# Side-chain swaps in a minibinder against a polyketide cyclase / dehydrase family protein

The target is a polyketide cyclase / dehydrase and lipid transport protein from the Bacteroidota/Chlorobiota group.

Target sequence: MKKIETQVVIESDISTVWNLLTDFEKHPDWNPFITSIQGEKAAGKFLSVSIKPPEGKGMTFKPVVLKFEPNKEFRWKGKLGIQGIFDGEHYFILEEVDNNQTKFIHGEKFSGILVYLMGNVLEKTKIGFELMNEALKKQSESLKTASVT

Starting binder: QFANFFDQLDLDSKDLREVARILIKALKYLEQGRGAYMKDNEEEEEEYEEMFEMLVKMLIKVLKKQQ

Here is the predicted structure of the unmutated complex.
């Protein structure tokens, strides 16, 4: 098993971050990594998720939702072909730091026979996570600033 | 579907014999699991065949590098 986990502190309240993260129709407008996401927001339902890592070709996955807990956690699991070849469990976790600060945790656990051949993919995926984290931060903080003014 | 994924495999940063061993293990696993997973599902069978073909292509590429 290999794991990527990134985080950022967003100067915005938890519901603002959650609503932006889970507004699937707007992802193409701000997210440099997840170029499309569609599907039902409930455990056991399938999504269609397209990603484009830096300097890589885009890919589309059809993962199953494991958790969708408002203001807390959004988690899915995908596989390439059959389970055990290359599997990924992708997660977003929100933690309240205070009333106006949210910790955004963005990670993935990789497993399967091919995982040891995936070093380049994992590196590019981590960079993609960091780009998404900064874009979510920027967008969330922009919405809060507009709300104040 | 799988071609973009397999093009990104890290074949050059590992010992080529170890890469070949991992690819053969994946091929064996895929074949051993075929009957359990492809019961009456044509889409899953097409995914197995595509993955099998891609793994074979990668193995051939690795073996050619050892010549």
């Amino acid at each position: 098993m290999k794991k990527i986990e990134t985080q950022v502190v967003i100067e915005s309240d938890i519901s603002t971050v959650w609503n932006l993260l889970t507004d699937f129709e707007k992802h193409p407008d701000w997210n440099p990594f997840i170029t499309s996401i569609q599907g039902e927001k409930a455990a056991g339902k399938f999504l269609s998720v397209s990603i484009k890592p830096p300097e890589g070709k885009g890919m589309t996955f059809k993962p199953v939702v494991l958790k969708f807990e408002p203001n807390k956690e959004f988690r899915w699991k995908g596989k390439l072909g059959i389970q055990g070849i290359f599997d990924g469990e992708h997660y977003f976790i929100l933690e309240e730091v205070d009333n106006n600060q949210t910790k955004f945790i963005h990670g993935e656990k990789f497993s399967g026979i091919l995982v040891y051949l995936m070093g380049n993919v994992l590196e590019k995926t981590k960079i993609g996570f960091e780009l998404m984290n900064e874009a979510l931060k920027k967008q969330s903080e922009s919405l809060k600033t507009a709300s104040v003014t | 579907q799988f071609a973009n994924f397999f093009d990104q495999l890290d074949l050059d940063s590992k010992d080529l014999r170890e890469v070949a061993r991992i690819l053969i293990k994946a091929l064996k696993y895929l074949e051993q699991g075929r009957g359990a997973y492809m019961k009456d599902n044509e889409e899953e069978e097409e995914e197995y065949e595509e993955m099998f073909e891609m793994l074979v292509k990668m193995l051939i590429k690795v073996l050619k590098k050892q010549q």

All structures and binding effects here are computed, not measured.

## N4D

The binder's Asn4, in helix 1, rests against the target's Lys57 and hydrogen-bonds to the backbone of Gly58. Is N4D predicted to bind more strongly than the starting design? No, far more weakly.

The variant has no reliable pose, so contacts cannot explain why an acid fares so badly beside a lysine.

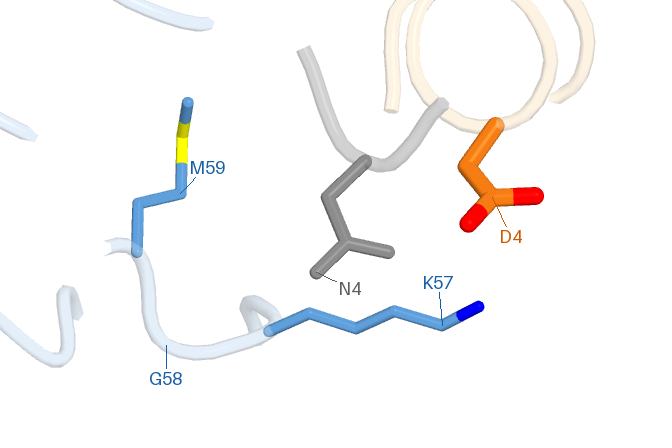
N4D overlaid on the earlier pose near target Lys57, Gly58 and Met59, with the old side chain gray, the new one orange and target residues blue. Each close-up shows one of several predicted models, with close polar atoms joined by dashes; only those that persist from model to model count as bonds in the text.

## K14E/L30Q

The binder's loop residue Lys14 grazes target Tyr116, while Leu30 in helix 2 packs against target Ile82. Should K14E/L30Q count as a predicted gain in binding? No, it is a large loss.

No convincing complex emerges. A polar glutamine may suit Ile82 poorly, but the charge reversal could also be responsible.

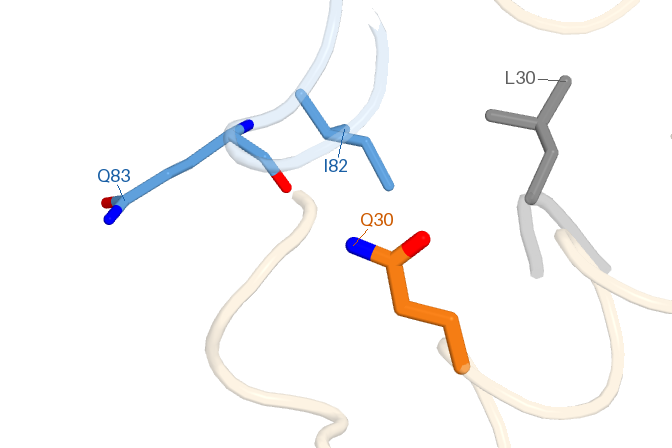
L30Q overlaid on the earlier pose, with target Ile82 and Gln83.

## K25R

The binder's Lys25, in helix 2, lies against target Ile113. Would K25R be expected to bind better or worse than the starting design? Much worse.

Its placement is uncertain. The charge is preserved, so perhaps arginine's broad tip fits here less well than lysine's slim chain.

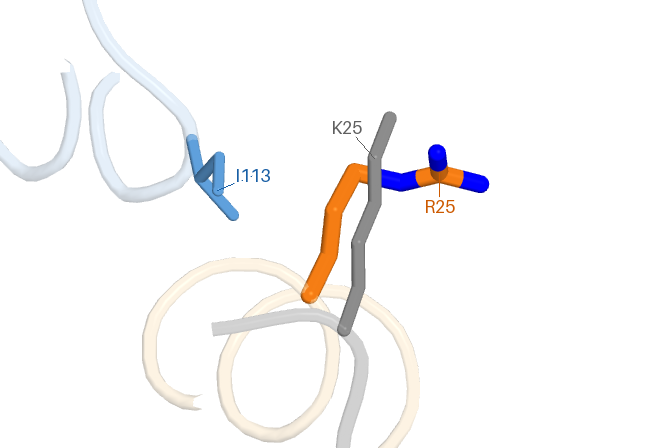
K25R overlaid on the earlier pose, with target Ile113.

## K14H

The binder's Lys14 only brushes target Tyr116. Is K14H a stronger predicted binder than the starting design? Yes, and it becomes the best design so far.

His14 hydrogen-bonds to the backbone of Tyr116 and packs against target Leu117. A compact ring that can do both probably holds this spot better than a flexible lysine. The gain comes even though binder Leu23 lets go of Leu117 and binder Tyr29 of target Ile82.

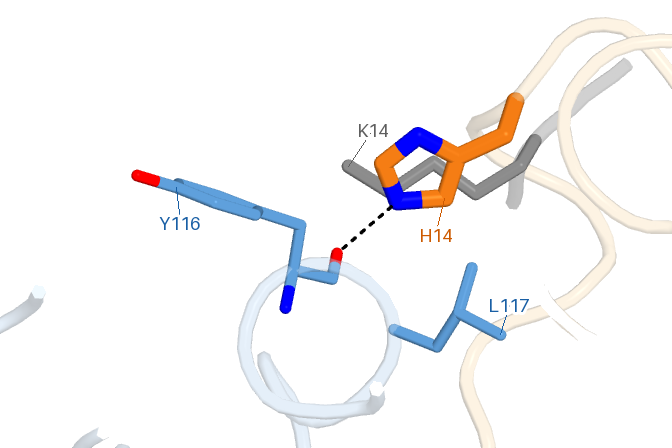
K14H with target Tyr116 and Leu117.

## K25R with His14 in place

This step again replaces the binder's Lys25, the neighbor of target Ile113. Does K25R gain predicted binding in this background? No, it loses heavily.

Once more there is no trustworthy pose. The repeat suggests that positive charge alone is not what this position needs.

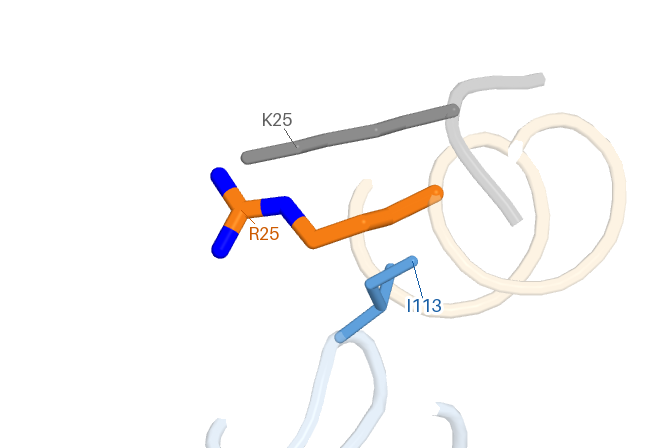
K25R overlaid on the preceding design's pose, with target Ile113.

## Q8G/E47Q

The binder's Gln8, in helix 1, contacts target Val121, and Glu47 in helix 3 skims target Gly81. Would Q8G/E47Q be expected to bind better or worse than the best design so far? Better, and both swaps carry forward.

Gly8 sits only loosely near target Met118, Asn120 and Val121, while Gln47 settles against Gly81. Binder Phe6 picks up Met118, and binder Asp10 eases off Asn120. Glycine may let helix 1 reseat, or a neutral amide may approach the target's loop more easily than an acid. Neither swap is tested alone.

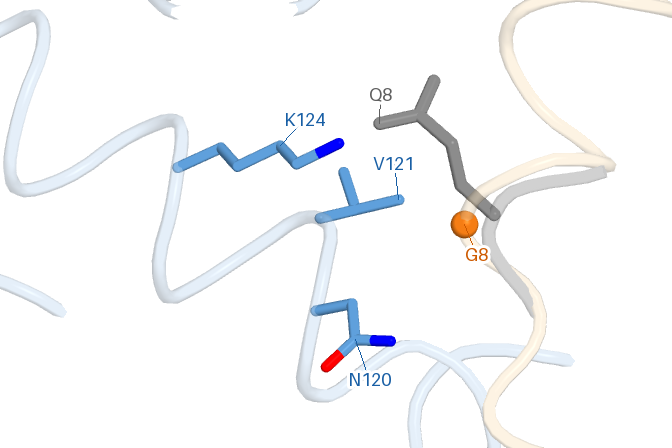
Q8G with target Asn120, Val121 and Lys124.

## F2Y/A26L

The binder's Phe2, in helix 1, packs against target Leu80 and Gly81. Its Ala26, in helix 2, scarcely reaches target Ile85, Ile113 and Leu114. Is F2Y/A26L predicted to be stronger than the best design so far? No, much weaker.

Tyr2 keeps the old partners and Leu26 presses against its neighbors. Binder Phe5 gains Leu114 and binder Glu18 hydrogen-bonds to target Tyr116, but binder Ile22 and Lys25 both lose Ile113. Leucine may wedge the helix away, though tyrosine's hydroxyl could also be costly.

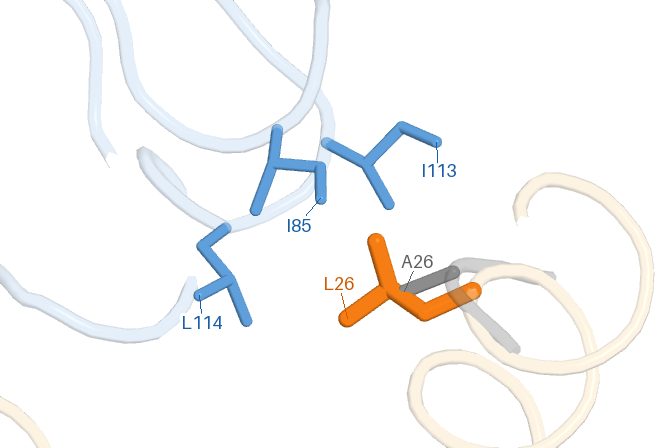
A26L with target Ile85, Ile113 and Leu114.

## F2Y/D10L

Here the binder's Phe2, beside target Leu80 and Gly81, changes along with Asp10, a loop residue in light contact with target Leu117 and Asn120. Should F2Y/D10L be considered a predicted gain? No, it loses a great deal.

Tyr2 again keeps its partners, while Leu10 finds no lasting one. Helix 1 seems to shift: binder Phe6 gains target Leu80 and Phe86, but it and Phe5 lose target Met118, and Asn4 loses its bond to target Gly58. F2Y is common to both losing pairs, which makes it suspect without isolating it.

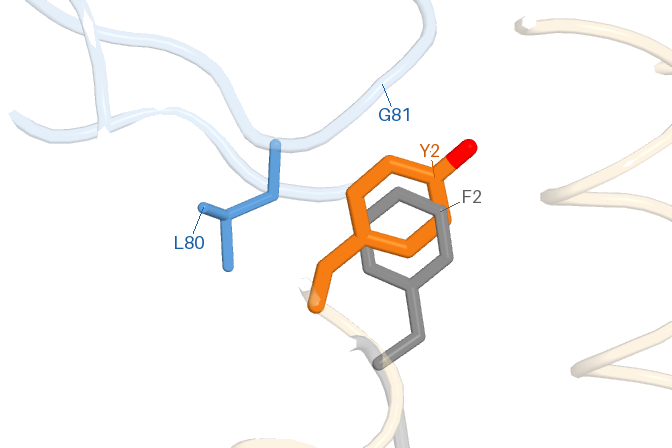
F2Y with target Leu80 and Gly81.

## N4D/E18D

The binder's Asn4 touches target Lys57 and bonds to the Gly58 backbone, while Glu18 in helix 2 just reaches target Tyr116. Would N4D/E18D be expected to bind better or worse than the best design so far? Better, and the pair is kept.

Asp4 still packs against Lys57 and now hydrogen-bonds to the backbones of both Lys57 and Gly58. Asp18 makes no persistent contact, and binder Phe6 gives up target Met118. A carboxylate is a good acceptor for backbone NH groups, yet N4D alone fares very badly in the starting design. Any benefit apparently depends on E18D or the swaps adopted in between.

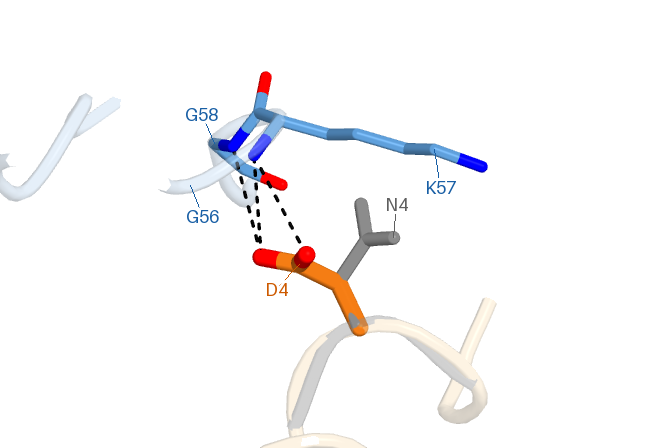
N4D with target Gly56, Lys57 and Gly58.

## F2N

The binder's Phe2 covers target Leu80 and Gly81. Is F2N a stronger predicted binder than the best design so far? No, far weaker.

Asn2 reaches Leu80 but not Gly81. A small polar amide probably cannot replace the ring's broad nonpolar face. The tyrosine results are also consistent with a site that dislikes polar groups.

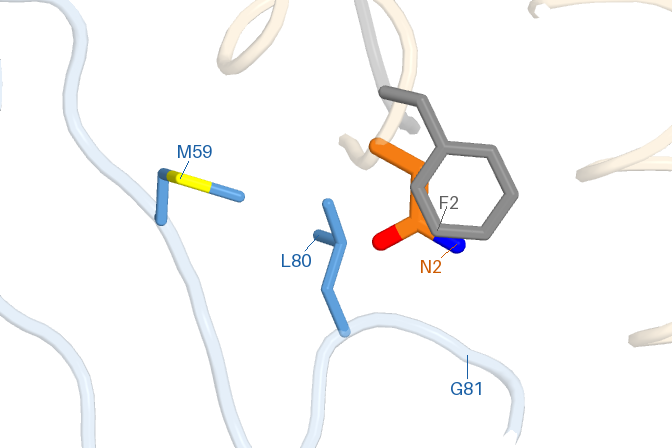
F2N with target Met59, Leu80 and Gly81.

## F6Y/L9M

The binder's Phe6, in helix 1, rests on target Leu114, and Leu9 in the following loop rests on target Leu117 and Met118. Does F6Y/L9M gain predicted binding? No, it loses binding.

Tyr6 has no stable target contact, Met9 keeps only Met118, and binder Phe2 slips off target Gly81. Backbone hydrogen bonds from binder Asp10 to Leu117 and from binder His14 to target Tyr116 appear, but seemingly cannot offset the lost packing.

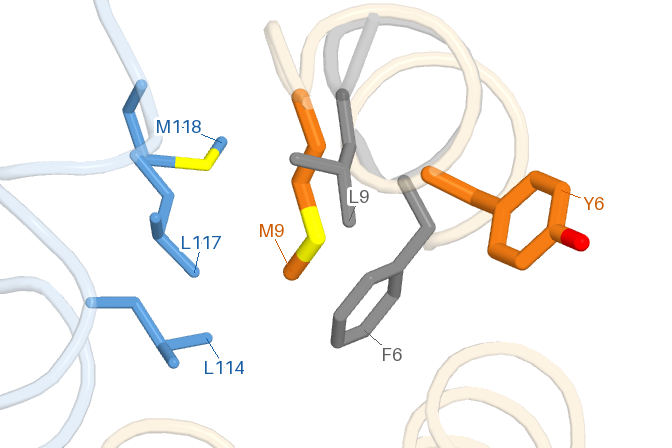
F6Y/L9M with target Leu114, Leu117 and Met118.

## L9M/E49I

The binder's Leu9 contacts target Leu117 and Met118, whereas Glu49 in helix 3 has no regular partner on the target. Would L9M/E49I be expected to bind better or worse than the best design so far? Far worse.

Without a dependable pose, contacts offer no explanation. Replacing a helix-friendly glutamate with a branched, greasy isoleucine might disturb the binder itself.

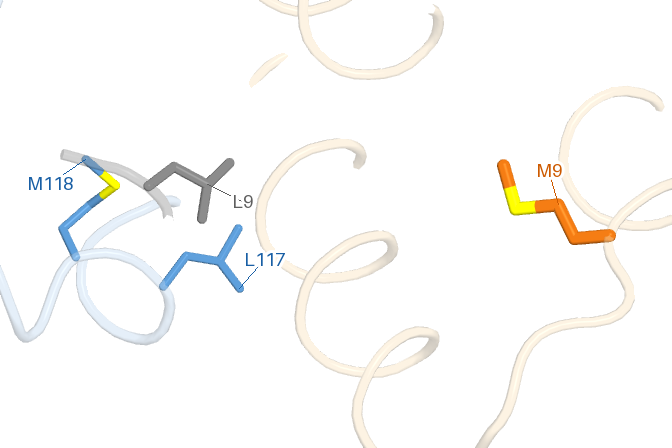
L9M overlaid on the earlier pose, with target Leu117 and Met118.

## L9M

Now the binder's Leu9, against target Leu117 and Met118, changes alone. Is L9M predicted to be stronger than the best design so far? No, about equivalent, so Leu9 stays.

Met9 keeps both partners and adds target Leu114, and binder Asp10 forms a backbone hydrogen bond with Leu117. Either nonpolar chain seems to serve. That points to F6Y and E49I, alone or combined with methionine, as the trouble in the previous steps.

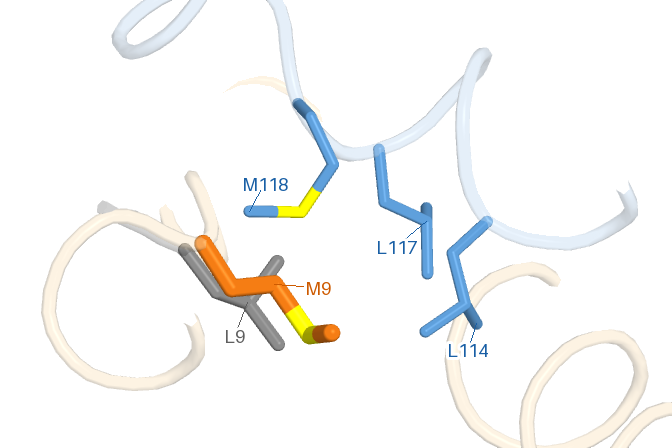
L9M with target Leu114, Leu117 and Met118.

## F5G/L30I

The binder's Phe5, in helix 1, nestles among target Leu80, Phe86, Leu114 and Met118. Its Leu30 touches target Ile82 and Ile85. Should F5G/L30I count as a predicted gain? No, the loss is large.

Ile30 keeps the same partners, but Gly5 merely grazes Met118, and binder Leu55 loses Leu114. Emptying the hydrophobic pocket is the likelier cause, although the swaps are not separated.

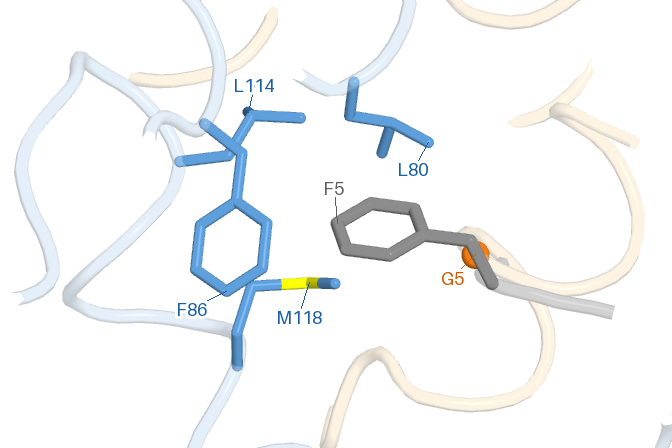
F5G with target Leu80, Phe86, Leu114 and Met118.

## F5I/I22T

The binder's Phe5 fills that same pocket, and Ile22 in helix 2 lies across target Ile113, Tyr116 and Leu117. Would F5I/I22T be expected to bind better or worse than the best design so far? Much worse.

Ile5 touches target Met59, Leu80 and Met118 but misses Phe86 and Leu114. Thr22 loses Tyr116. Both swaps shrink a nonpolar side chain, so either or both could be responsible.

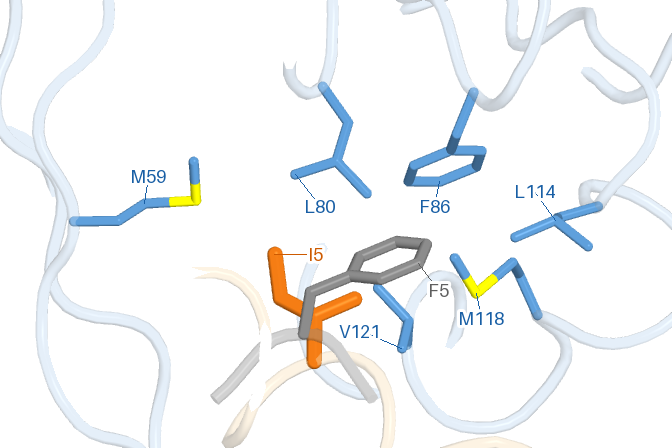
F5I with target Met59, Leu80, Phe86, Leu114, Met118 and Val121.

## Y29G/Y48W

The binder's Tyr29, in helix 2, hydrogen-bonds to the backbone of target Gln83 and packs against Gln83, Gly84, Ile85 and Ile113. Its Tyr48, in helix 3, brushes target Ile82. Is Y29G/Y48W a stronger predicted binder than the best design so far? No, far weaker.

Gly29 retains only a faint touch on Ile82, and Trp48 does not hold on to the target. Binder Phe2 loses target Gly81 and binder Leu30 loses Ile85, while new hydrogen bonds elsewhere bring no rescue. Losing Tyr29's ring and hydroxyl probably matters most, though Trp48 may contribute.

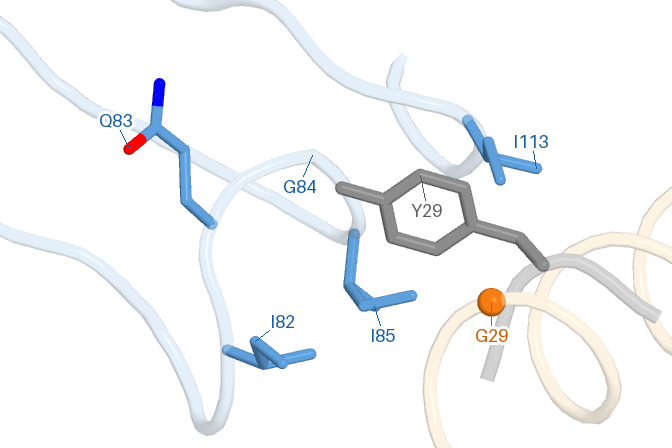
Y29G with target Ile82, Gln83, Gly84, Ile85 and Ile113.

## Q1H

The binder's N-terminal Gln1 has a glancing contact with target Thr60. Does Q1H gain predicted binding? No, it loses heavily.

His1 has no consistent partner, and binder Asp10 gains a backbone bond to target Leu117. These small changes do not explain so large a drop.

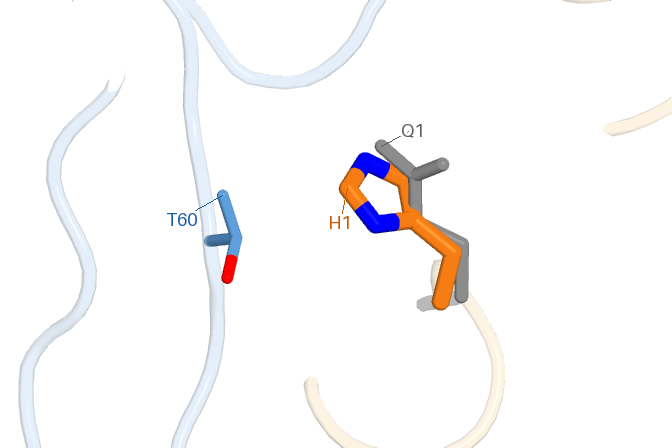
Q1H with target Thr60.

## What this target wants

The best design overall carries N4D/Q8G/K14H/E18D/E47Q. It has a confidently modelled interface and is predicted to bind far better than the starting design.

Final binder: QFADFFDGLDLDSHDLRDVARILIKALKYLEQGRGAYMKDNEEEEEQYEEMFEMLVKMLIKVLKKQQ

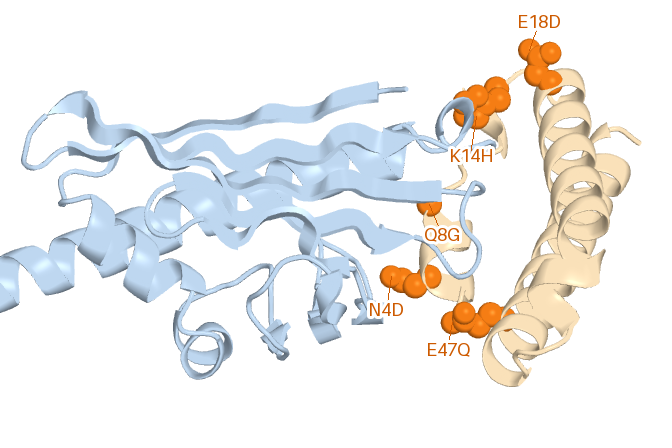
The final complex, with the target pale blue, the binder pale orange and side chains that differ from the start as orange spheres.

The predictions favor keeping a nonpolar center against the target's Leu80–Phe86 and Ile113–Met118 stretches. On the binder, that means phenylalanine at 2, 5 and 6, leucine or methionine at 9, Ile22 and Leu30, and Tyr29 for both packing and a backbone hydrogen bond. Val19, Met51 and Leu55 add to this surface but are untested. Most of the evidence comes from paired swaps, so individual preferences remain tentative.

The predicted gains come around the edges. Binder His14 has the clearest support, packing against target Tyr116 and Leu117 and bonding to the backbone there, at Leu117 in the final model. Binder Asp4 bonds to the backbone of target Lys57 and Gly58, but is favored only alongside Asp18 in the later background. Gly8 and Gln47 are supported as a pair.

The predictions argue against shrinking the binder's central side chains or making them polar, and against Arg25 and His1. Tyr2, Tyr6, Leu26 and Ile49 also warrant caution, since they appear only in losing combinations. Extra contacts alone are a poor guide, as several variants add hydrogen bonds and are still predicted to bind worse.